The target is an SH3b domain-containing protein, possibly a single domain of it: MSTRIFARAALVGAGALALLGPFTAGTAAASATGEQGGARVLAAPYAVVPYETVNVRTGPGTSYGILATVPAGQPLGAYCWTRGERITDNGYSNDVWVKLLEGYVSAVYLKGDEYGDLPASARC

The starting binder is a nanobody: QVQLVESGGGLVQAGGSLRLSCAASGFTFSSHMFWWYRQAPGKEREWVAAIDGGGDKTWYADSVKGRFTISRDNAKNTVYLQMNSLKPEDTAVYYCNVQARDEDGILLEYWGQGTQVTVSA

Predicted complex (target, then binder):
């Protein structure tokens, strides 16, 4: 069975993440590195990979609405992690949630360590 | 401004090959993760492949594993999708996608205009 249907909801939505209207003219201070983005400079996302279909939520807990679902194996861009609702599922327990461009995913469902392989220092 | 431009699509017989290109500009290309998606007529857009910023890790949808290869050339600011053993069900408009900061530091998701791939039986 294809998990294809779930991928359409996460990062595929036509401009769902880009429907915020005109860009603000805000300027973030750039570091002297000159090329790679970090949260401070020119952030490039870390790859996180769910091992099962996951909900992308508007906040770090199950009381927040669902923006999308993402099938197992489809990598997502994550930028930082935060603590939120503790999720106990699949024999794991974890209160870490990763922040995507839009929305949050519980790290309980991500391959890798308790931070979905984000650096422990990448706290939001 | 951030721009993505896909090219390399066309008409090909089943079993054939095509290589798509996604030329990127307006941001620091290196270290950015890229995705390929496709959308067949009347269907939802579906994820196809992804590559990390270093090019060390690649991911593929089950439907294309073993047939498609994503790669990147940082000197040319270009991401590629080599498509082999093409099937009629691969017919779609193919899009590349990146999450990047614009000149003002605003993090957004960007899509190219797409390139049509048509695979005849």
């Amino acid at each position: 069975m294809s998990t294809r249907i779930f991928a359409r909801a996460a990062l595929v939505g036509a401009g769902a993440l880009a429907l915020l209207g005109p860009f603000t003219a805000g300027t973030a201070a750039a570091s002297a590195t000159g090329e790679q983005g970090g949260a401070r400079v020119l952030a490039a996302p870390y790859a996180v990979v769910p091992y099962e279909t996951v909900n992308v939520r508007t906040g770090p807990g199950t009381s927040y609405g669902i923006l999308a679902t993402v099938p197992a194996g489809q990598p997502l861009g994550a930028y930082c992690w935060t603590r939120g609702e503790r999720i106990t599922d699949n024999g794991y327990s974890n209160d870490v949630w990763v922040k995507l461009l839009e929305g949050y995913v519980s790290a309980v469902y991500l391959k890798g360590d308790e931070y979905g392989d984000l650096p422990a220092s990448a706290r939001c | 401004q951030v721009q993505l431009v896909e090219s390399g699509g066309g008409l090909v017989q089943a079993g054939g090959s095509l290589r798509l290109s996604c030329a990127a500009s307006g941001f620091t290309f290196s270290s950015h993760m890229f995705w390929w998606y496709r959308q067949a007529p009347g269907k939802e857009r579906e994820w196809v492949a992804a590559i990390d910023g270093g090019g060390d890790k690649t991911w593929y949808a089950d439907s294309v594993k073993g047939r498609f290869t994503i790669s990147r050339d940082n000197a040319k600011n270009t991401v590629y999708l080599q498509m082999n053993s093409l099937k009629p069900e691969d017919t779609a408009v193919y899009y590349c996608n990146v999450q990047a900061r614009d000149e003002d530091g605003i993090l957004l998701e960007y899509w190219g205009q797409g390139t049509q791939v048509t695979v005849s039986a």

Numbering is sequential along each chain, not an antibody scheme. The site comprises target strand residues, including Ala47, Leu76, Gly77 and Tyr79, and loop residues, including Leu42 to Pro45, Gly73 to Pro75 and Leu101. All three binder CDRs meet it, as do framework residues Tyr37 and Trp47. All structures and outcomes here are computed predictions, not measurements. Each step makes swaps in the template, the best binder so far, and is compared with it.

## Step 1: D104I and L108Y

In CDR3, Asp104 has no consistent target contact and Leu108 grazes target Leu101. The variant ranks far lower. The binder docks differently, with Ile104 free of the target and Tyr108 brushing target Leu11. Both swaps add hydrophobic bulk, but the contacts do not explain the loss.

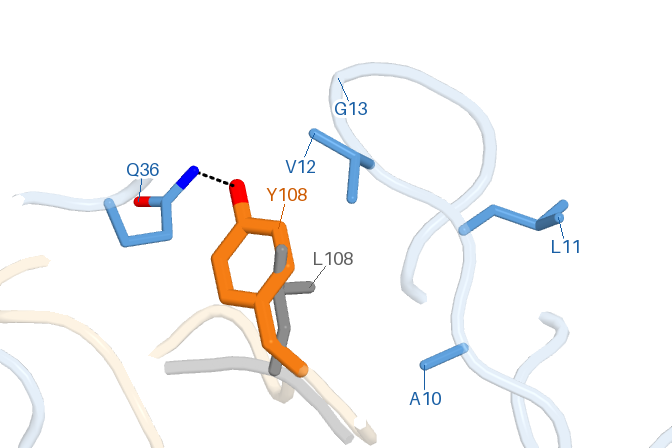
L108Y near target Ala10, Leu11 and Val12, with the old side chain gray, the new one orange and target residues blue. The close-ups each come from a single predicted structure, whose polar contacts are dashed; a bond that most other predictions lack is treated as absent in the text.

## Step 2: S30D and G105P

Neither Ser30 (CDR1) nor Gly105 (CDR3) reliably reaches the target. Predicted binding is much weaker. The new residues also stay clear, yet the pose is different. Proline may restrict a turn that glycine allows, though Asp30 could also contribute.

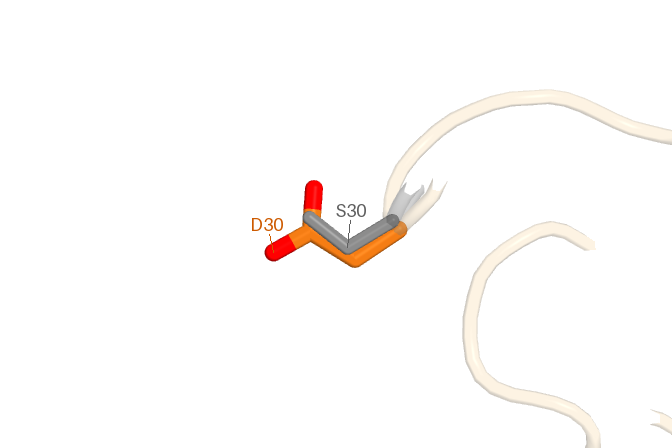
S30D, with no target residue close enough to draw.

## Step 3: Q99L and D102Y

In CDR3, Gln99 hydrogen-bonds to target Tyr79 and rests against target Leu101, while Asp102 has no regular partner. The pair is predicted to be strongly deleterious. The model cannot place the binder reliably, plausibly because leucine's side chain cannot form that hydrogen bond.

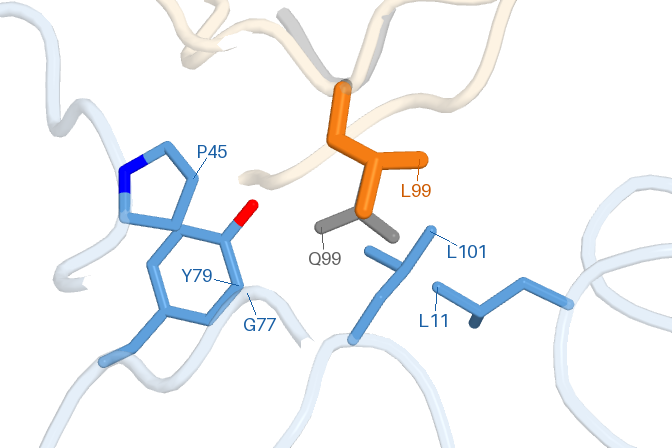
Q99L overlaid on the earlier pose, near target Tyr79 and Leu101.

## Step 4: M33L and L108R

Met33 (CDR1) lies against target Ala47 and Pro75, and Leu108 grazes target Leu101. This variant ranks higher and becomes the template. In an adjusted pose, Leu33 meets target Pro45 and Ala47, while Arg108 keeps the glancing contact. Leucine may fit this nonpolar patch better, and arginine may suit a largely exposed position, but their effects cannot be separated.

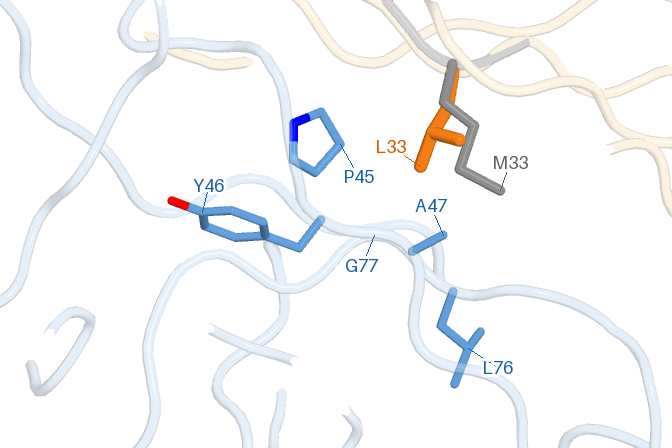
M33L among target Pro45, Tyr46 and Ala47.

## Step 5: G54S and Q99E

Gly54 (CDR2) makes no lasting contact, whereas Gln99 engages target Tyr79 and Leu101. The swaps are predicted to be roughly neutral and are not kept. Despite some movement of the binder, Glu99 retains both interactions and Ser54 gains none. Glutamate shares glutamine's shape and can also accept a hydrogen bond, which probably explains the tolerance.

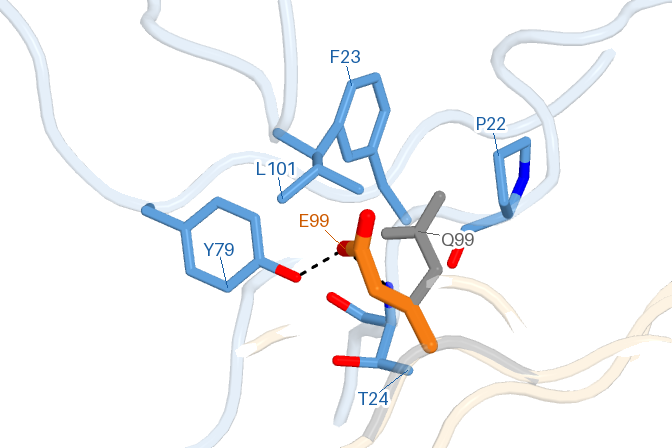
Q99E near target Tyr79 and Leu101.

## Step 6: A50E and R108Y

Ala50 (CDR2) sits against target Pro75, and Arg108 skims target Leu101. The result is expected to be a much weaker binder. No dependable complex emerges. Glutamate may force a charge into a tight nonpolar contact, although Tyr108 also appears in the poorly ranked step 1.

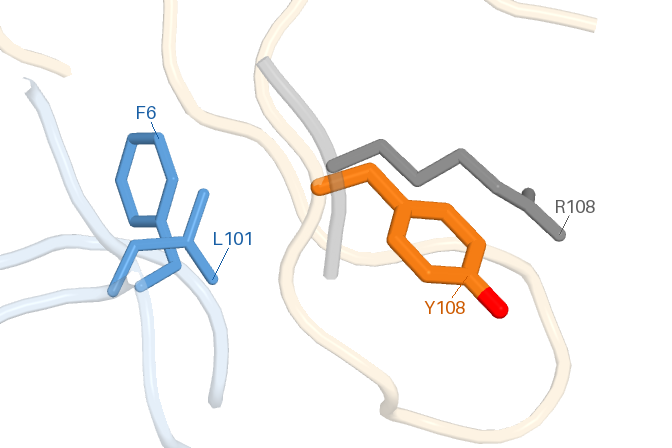
R108Y overlaid on the earlier pose, near target Phe6 and Leu101.

## Step 7: H32Y and R101Q

His32 (CDR1) contacts target Ala44, and Arg101 (CDR3) now only brushes target Leu42 and Ala43. Predicted binding is about the same, so the template stands. With the binder repositioned, Tyr32 covers target Ala44 and Pro45, and Gln101 leans on target Leu42. The added contact brings no clear gain, and arginine's charge appears dispensable here.

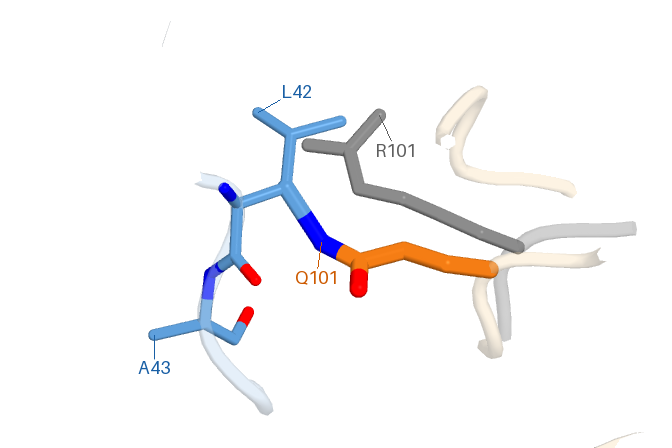
R101Q beside target Leu42 and Ala43.

## Step 8: A50M and N97R

Ala50 abuts target Pro75, while Asn97, at the base of CDR3, has no stable partner on the target. These swaps are predicted to impair binding severely. Met50 still meets Pro75 and Arg97 finds no partner, but the pose moves and binder Trp47 loses target Gly73. Together with step 6, this suggests little room at position 50.

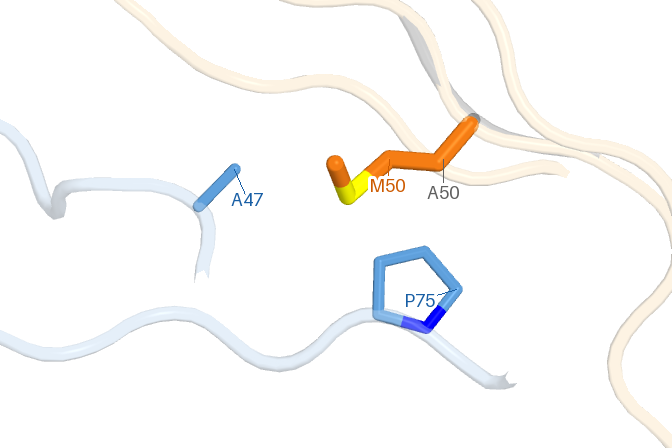
A50M near target Ala47 and Pro75.

## Step 9: H32R and R101L

His32 rests on target Ala44, and Arg101 grazes target Leu42 and Ala43. The variant ranks lower. As the binder shifts, Arg32 hydrogen-bonds to the backbone of target Ala43, and Leu101 brushes target Val41. The new bond may not compensate for losing a ring against Ala44.

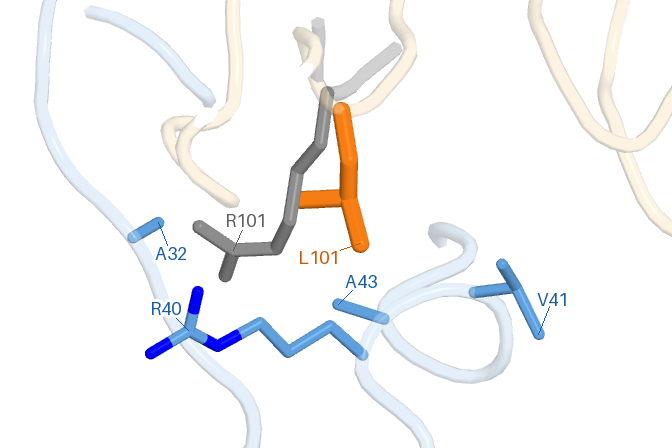
R101L near target Arg40, Val41 and Ala43.

## Step 10: L33I and R108Y

Leu33 lies against target Pro45 and Ala47, and Arg108 lightly touches target Leu101. Predicted binding is far weaker. In a different docking arrangement, Ile33 keeps only Ala47 and Tyr108 meets target Arg8. Isoleucine's branch near the backbone may fit poorly, but Tyr108 again accompanies a large loss.

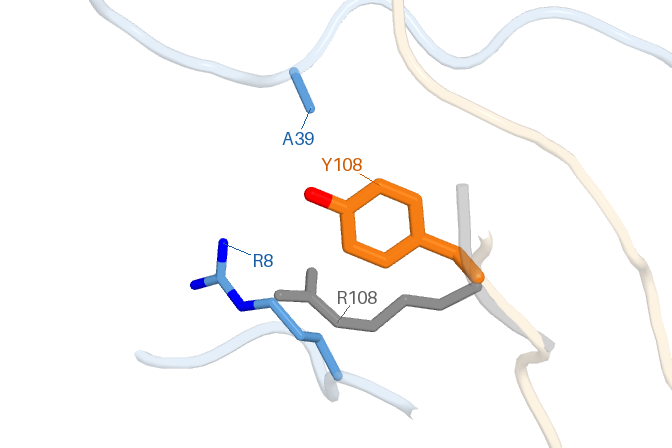
R108Y near target Arg8 and Ala39.

## Step 11: W35Y and E109Y

Trp35 (CDR1) hydrogen-bonds to the backbone of target Pro75 and covers target Leu76 and Gly77. Glu109 (CDR3) skims target Leu101. The combination ranks far lower. The binder reorients, with Tyr109 against Leu101. Tyr35 keeps the hydrogen bond but lies on target Gln74 and Pro75, suggesting that its smaller ring cannot replace tryptophan along the strand.

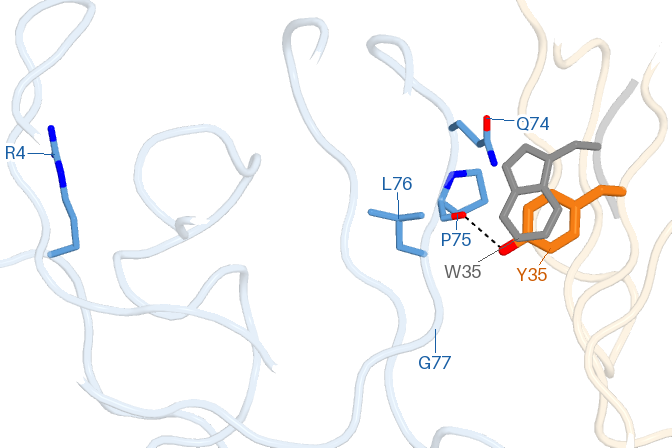
W35Y near target Gln74, Pro75, Leu76 and Gly77.

## Step 12: W35T and A100M

Trp35 spans target Pro75 to Gly77, whereas Ala100 (CDR3) is not regularly in contact. A strongly deleterious effect is predicted. The binder's placement becomes uncertain. Threonine is probably too short to supply either the backbone hydrogen bond or the broad ring contact.

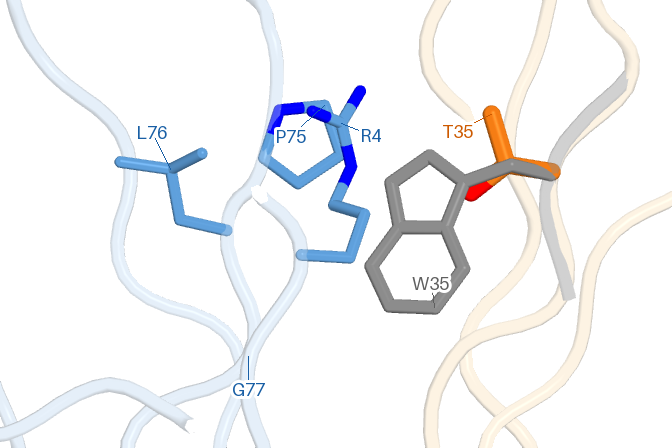
W35T overlaid on the earlier pose, near target Pro75, Leu76 and Gly77.

## Step 13: Q99V and E109N

Gln99 bonds to target Tyr79 and contacts target Leu101, which Glu109 grazes. This design is expected to be a far weaker binder. In the displaced pose, Asn109 rests on Leu101, but Val99 only brushes target Pro45 and Leu101. Loss of the Tyr79 hydrogen bond is the likely cause, consistent with the results for leucine and glutamate.

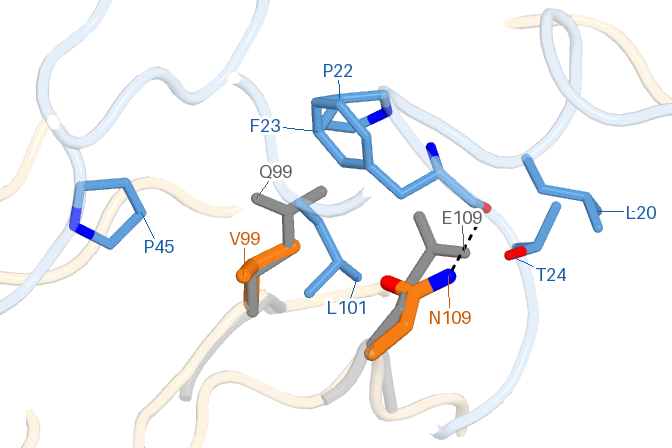
Q99V and E109N near target Pro45 and Leu101.

## Step 14: S31N and L33F

In CDR1, Ser31 skims target Ala44, and Leu33 contacts target Pro45 and Ala47. The variant ranks much lower. The prediction settles on no reliable binding mode, perhaps because a rigid phenyl ring crowds the space that leucine fills.

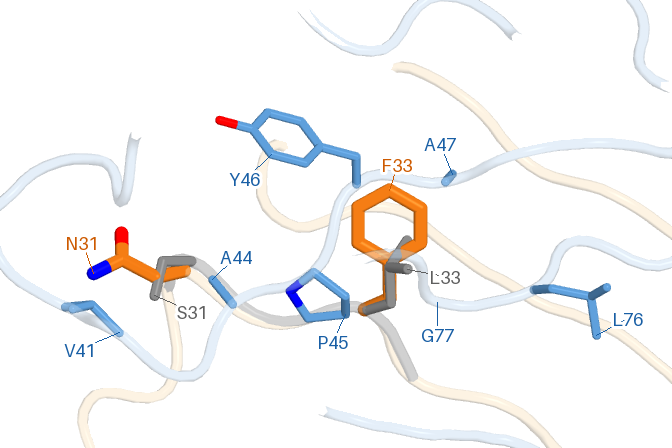
L33F and S31N overlaid on the earlier pose, near target Ala44, Pro45 and Ala47.

## Step 15: R101A and L107V

Arg101 brushes target Leu42 and Ala43, while Leu107 (CDR3) sits against target Tyr79 and Leu101. The swaps are predicted to improve binding, and both enter the template. The pose adjusts, but each new residue keeps its predecessor's partners. Shorter side chains may let CDR3 settle more comfortably, though neither swap is tested alone.

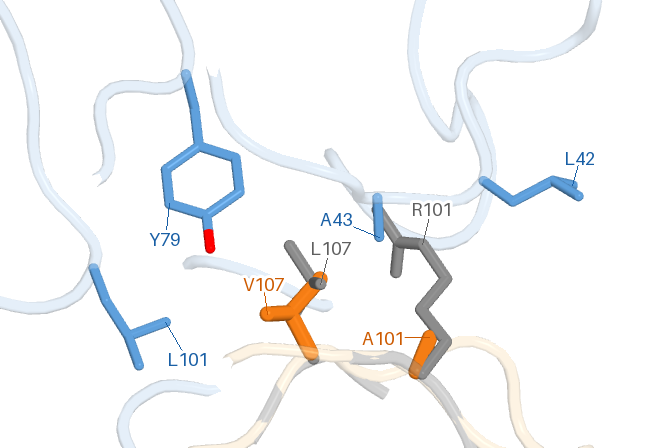
L107V and R101A near target Leu42, Ala43, Tyr79 and Leu101.

## Step 16: L33E and G105H

Leu33 meets target Pro45 and Ala47, and Gly105 now grazes target Thr33. Predicted binding is much weaker. The model yields no trustworthy arrangement. Glutamate would put a charge against a nonpolar patch, and replacing Gly105 may strain the loop, as in step 2.

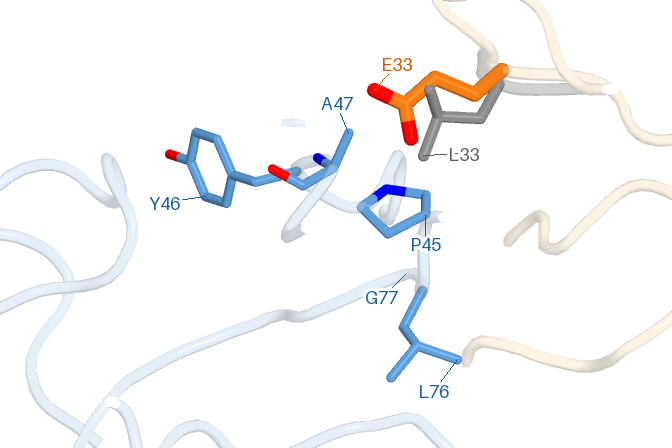
L33E overlaid on the earlier pose, near target Pro45, Tyr46 and Ala47.

## Step 17: W35Y and R108D

Trp35 covers target Pro75 to Gly77 and bonds to the Pro75 backbone, while Arg108 skims target Leu101. The pair ranks far lower. The binder docks differently, with Asp108 brushing target Arg4. Tyr35 keeps the hydrogen bond and meets target Phe23, Gln74 and Pro75, but again leaves Leu76 and Gly77. That recurrence implicates tyrosine, although the charge reversal may contribute.

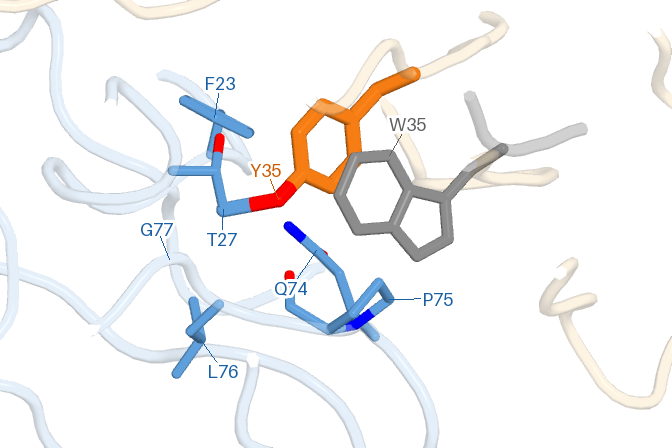
W35Y near target Phe23, Gln74 and Pro75.

## Final design

The best design comes from step 15 and carries M33L, R101A, L107V and L108R. It ranks far higher than the start, and its interface is predicted with confidence.

Final sequence: QVQLVESGGGLVQAGGSLRLSCAASGFTFSSHLFWWYRQAPGKEREWVAAIDGGGDKTWYADSVKGRFTISRDNAKNTVYLQMNSLKPEDTAVYYCNVQAADEDGIVREYWGQGTQVTVSA

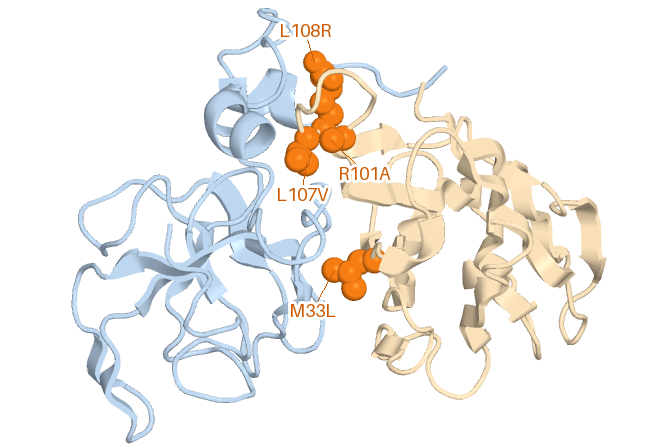
The final complex, with the target pale blue, the binder pale orange and side chains that differ from the start as orange spheres.

## What the target wants

The predictions favor a closely fitted, mostly nonpolar surface around target Pro75. Binder Trp35 covers the adjoining strand and hydrogen-bonds to the Pro75 backbone. Binder Trp47, Trp59 and the small Ala50 also meet that proline, and Tyr37 bonds to target Gln74. Binder position 33 does best with leucine against target Pro45 and Ala47, and position 32 with a histidine or tyrosine ring against target Ala44.

In CDR3, the predictions favor glutamine or glutamate at 99, bonding to target Tyr79, and the compact pairing of Ala101 with Val107. They disfavor replacing Trp35 or Gly105, enlarging Ala50, nonpolar residues at 99, isoleucine, phenylalanine or glutamate at 33, and tyrosine or aspartate in place of Arg108. Because every step pairs two swaps, these preferences are inferences, firmest where a pattern recurs with different partners.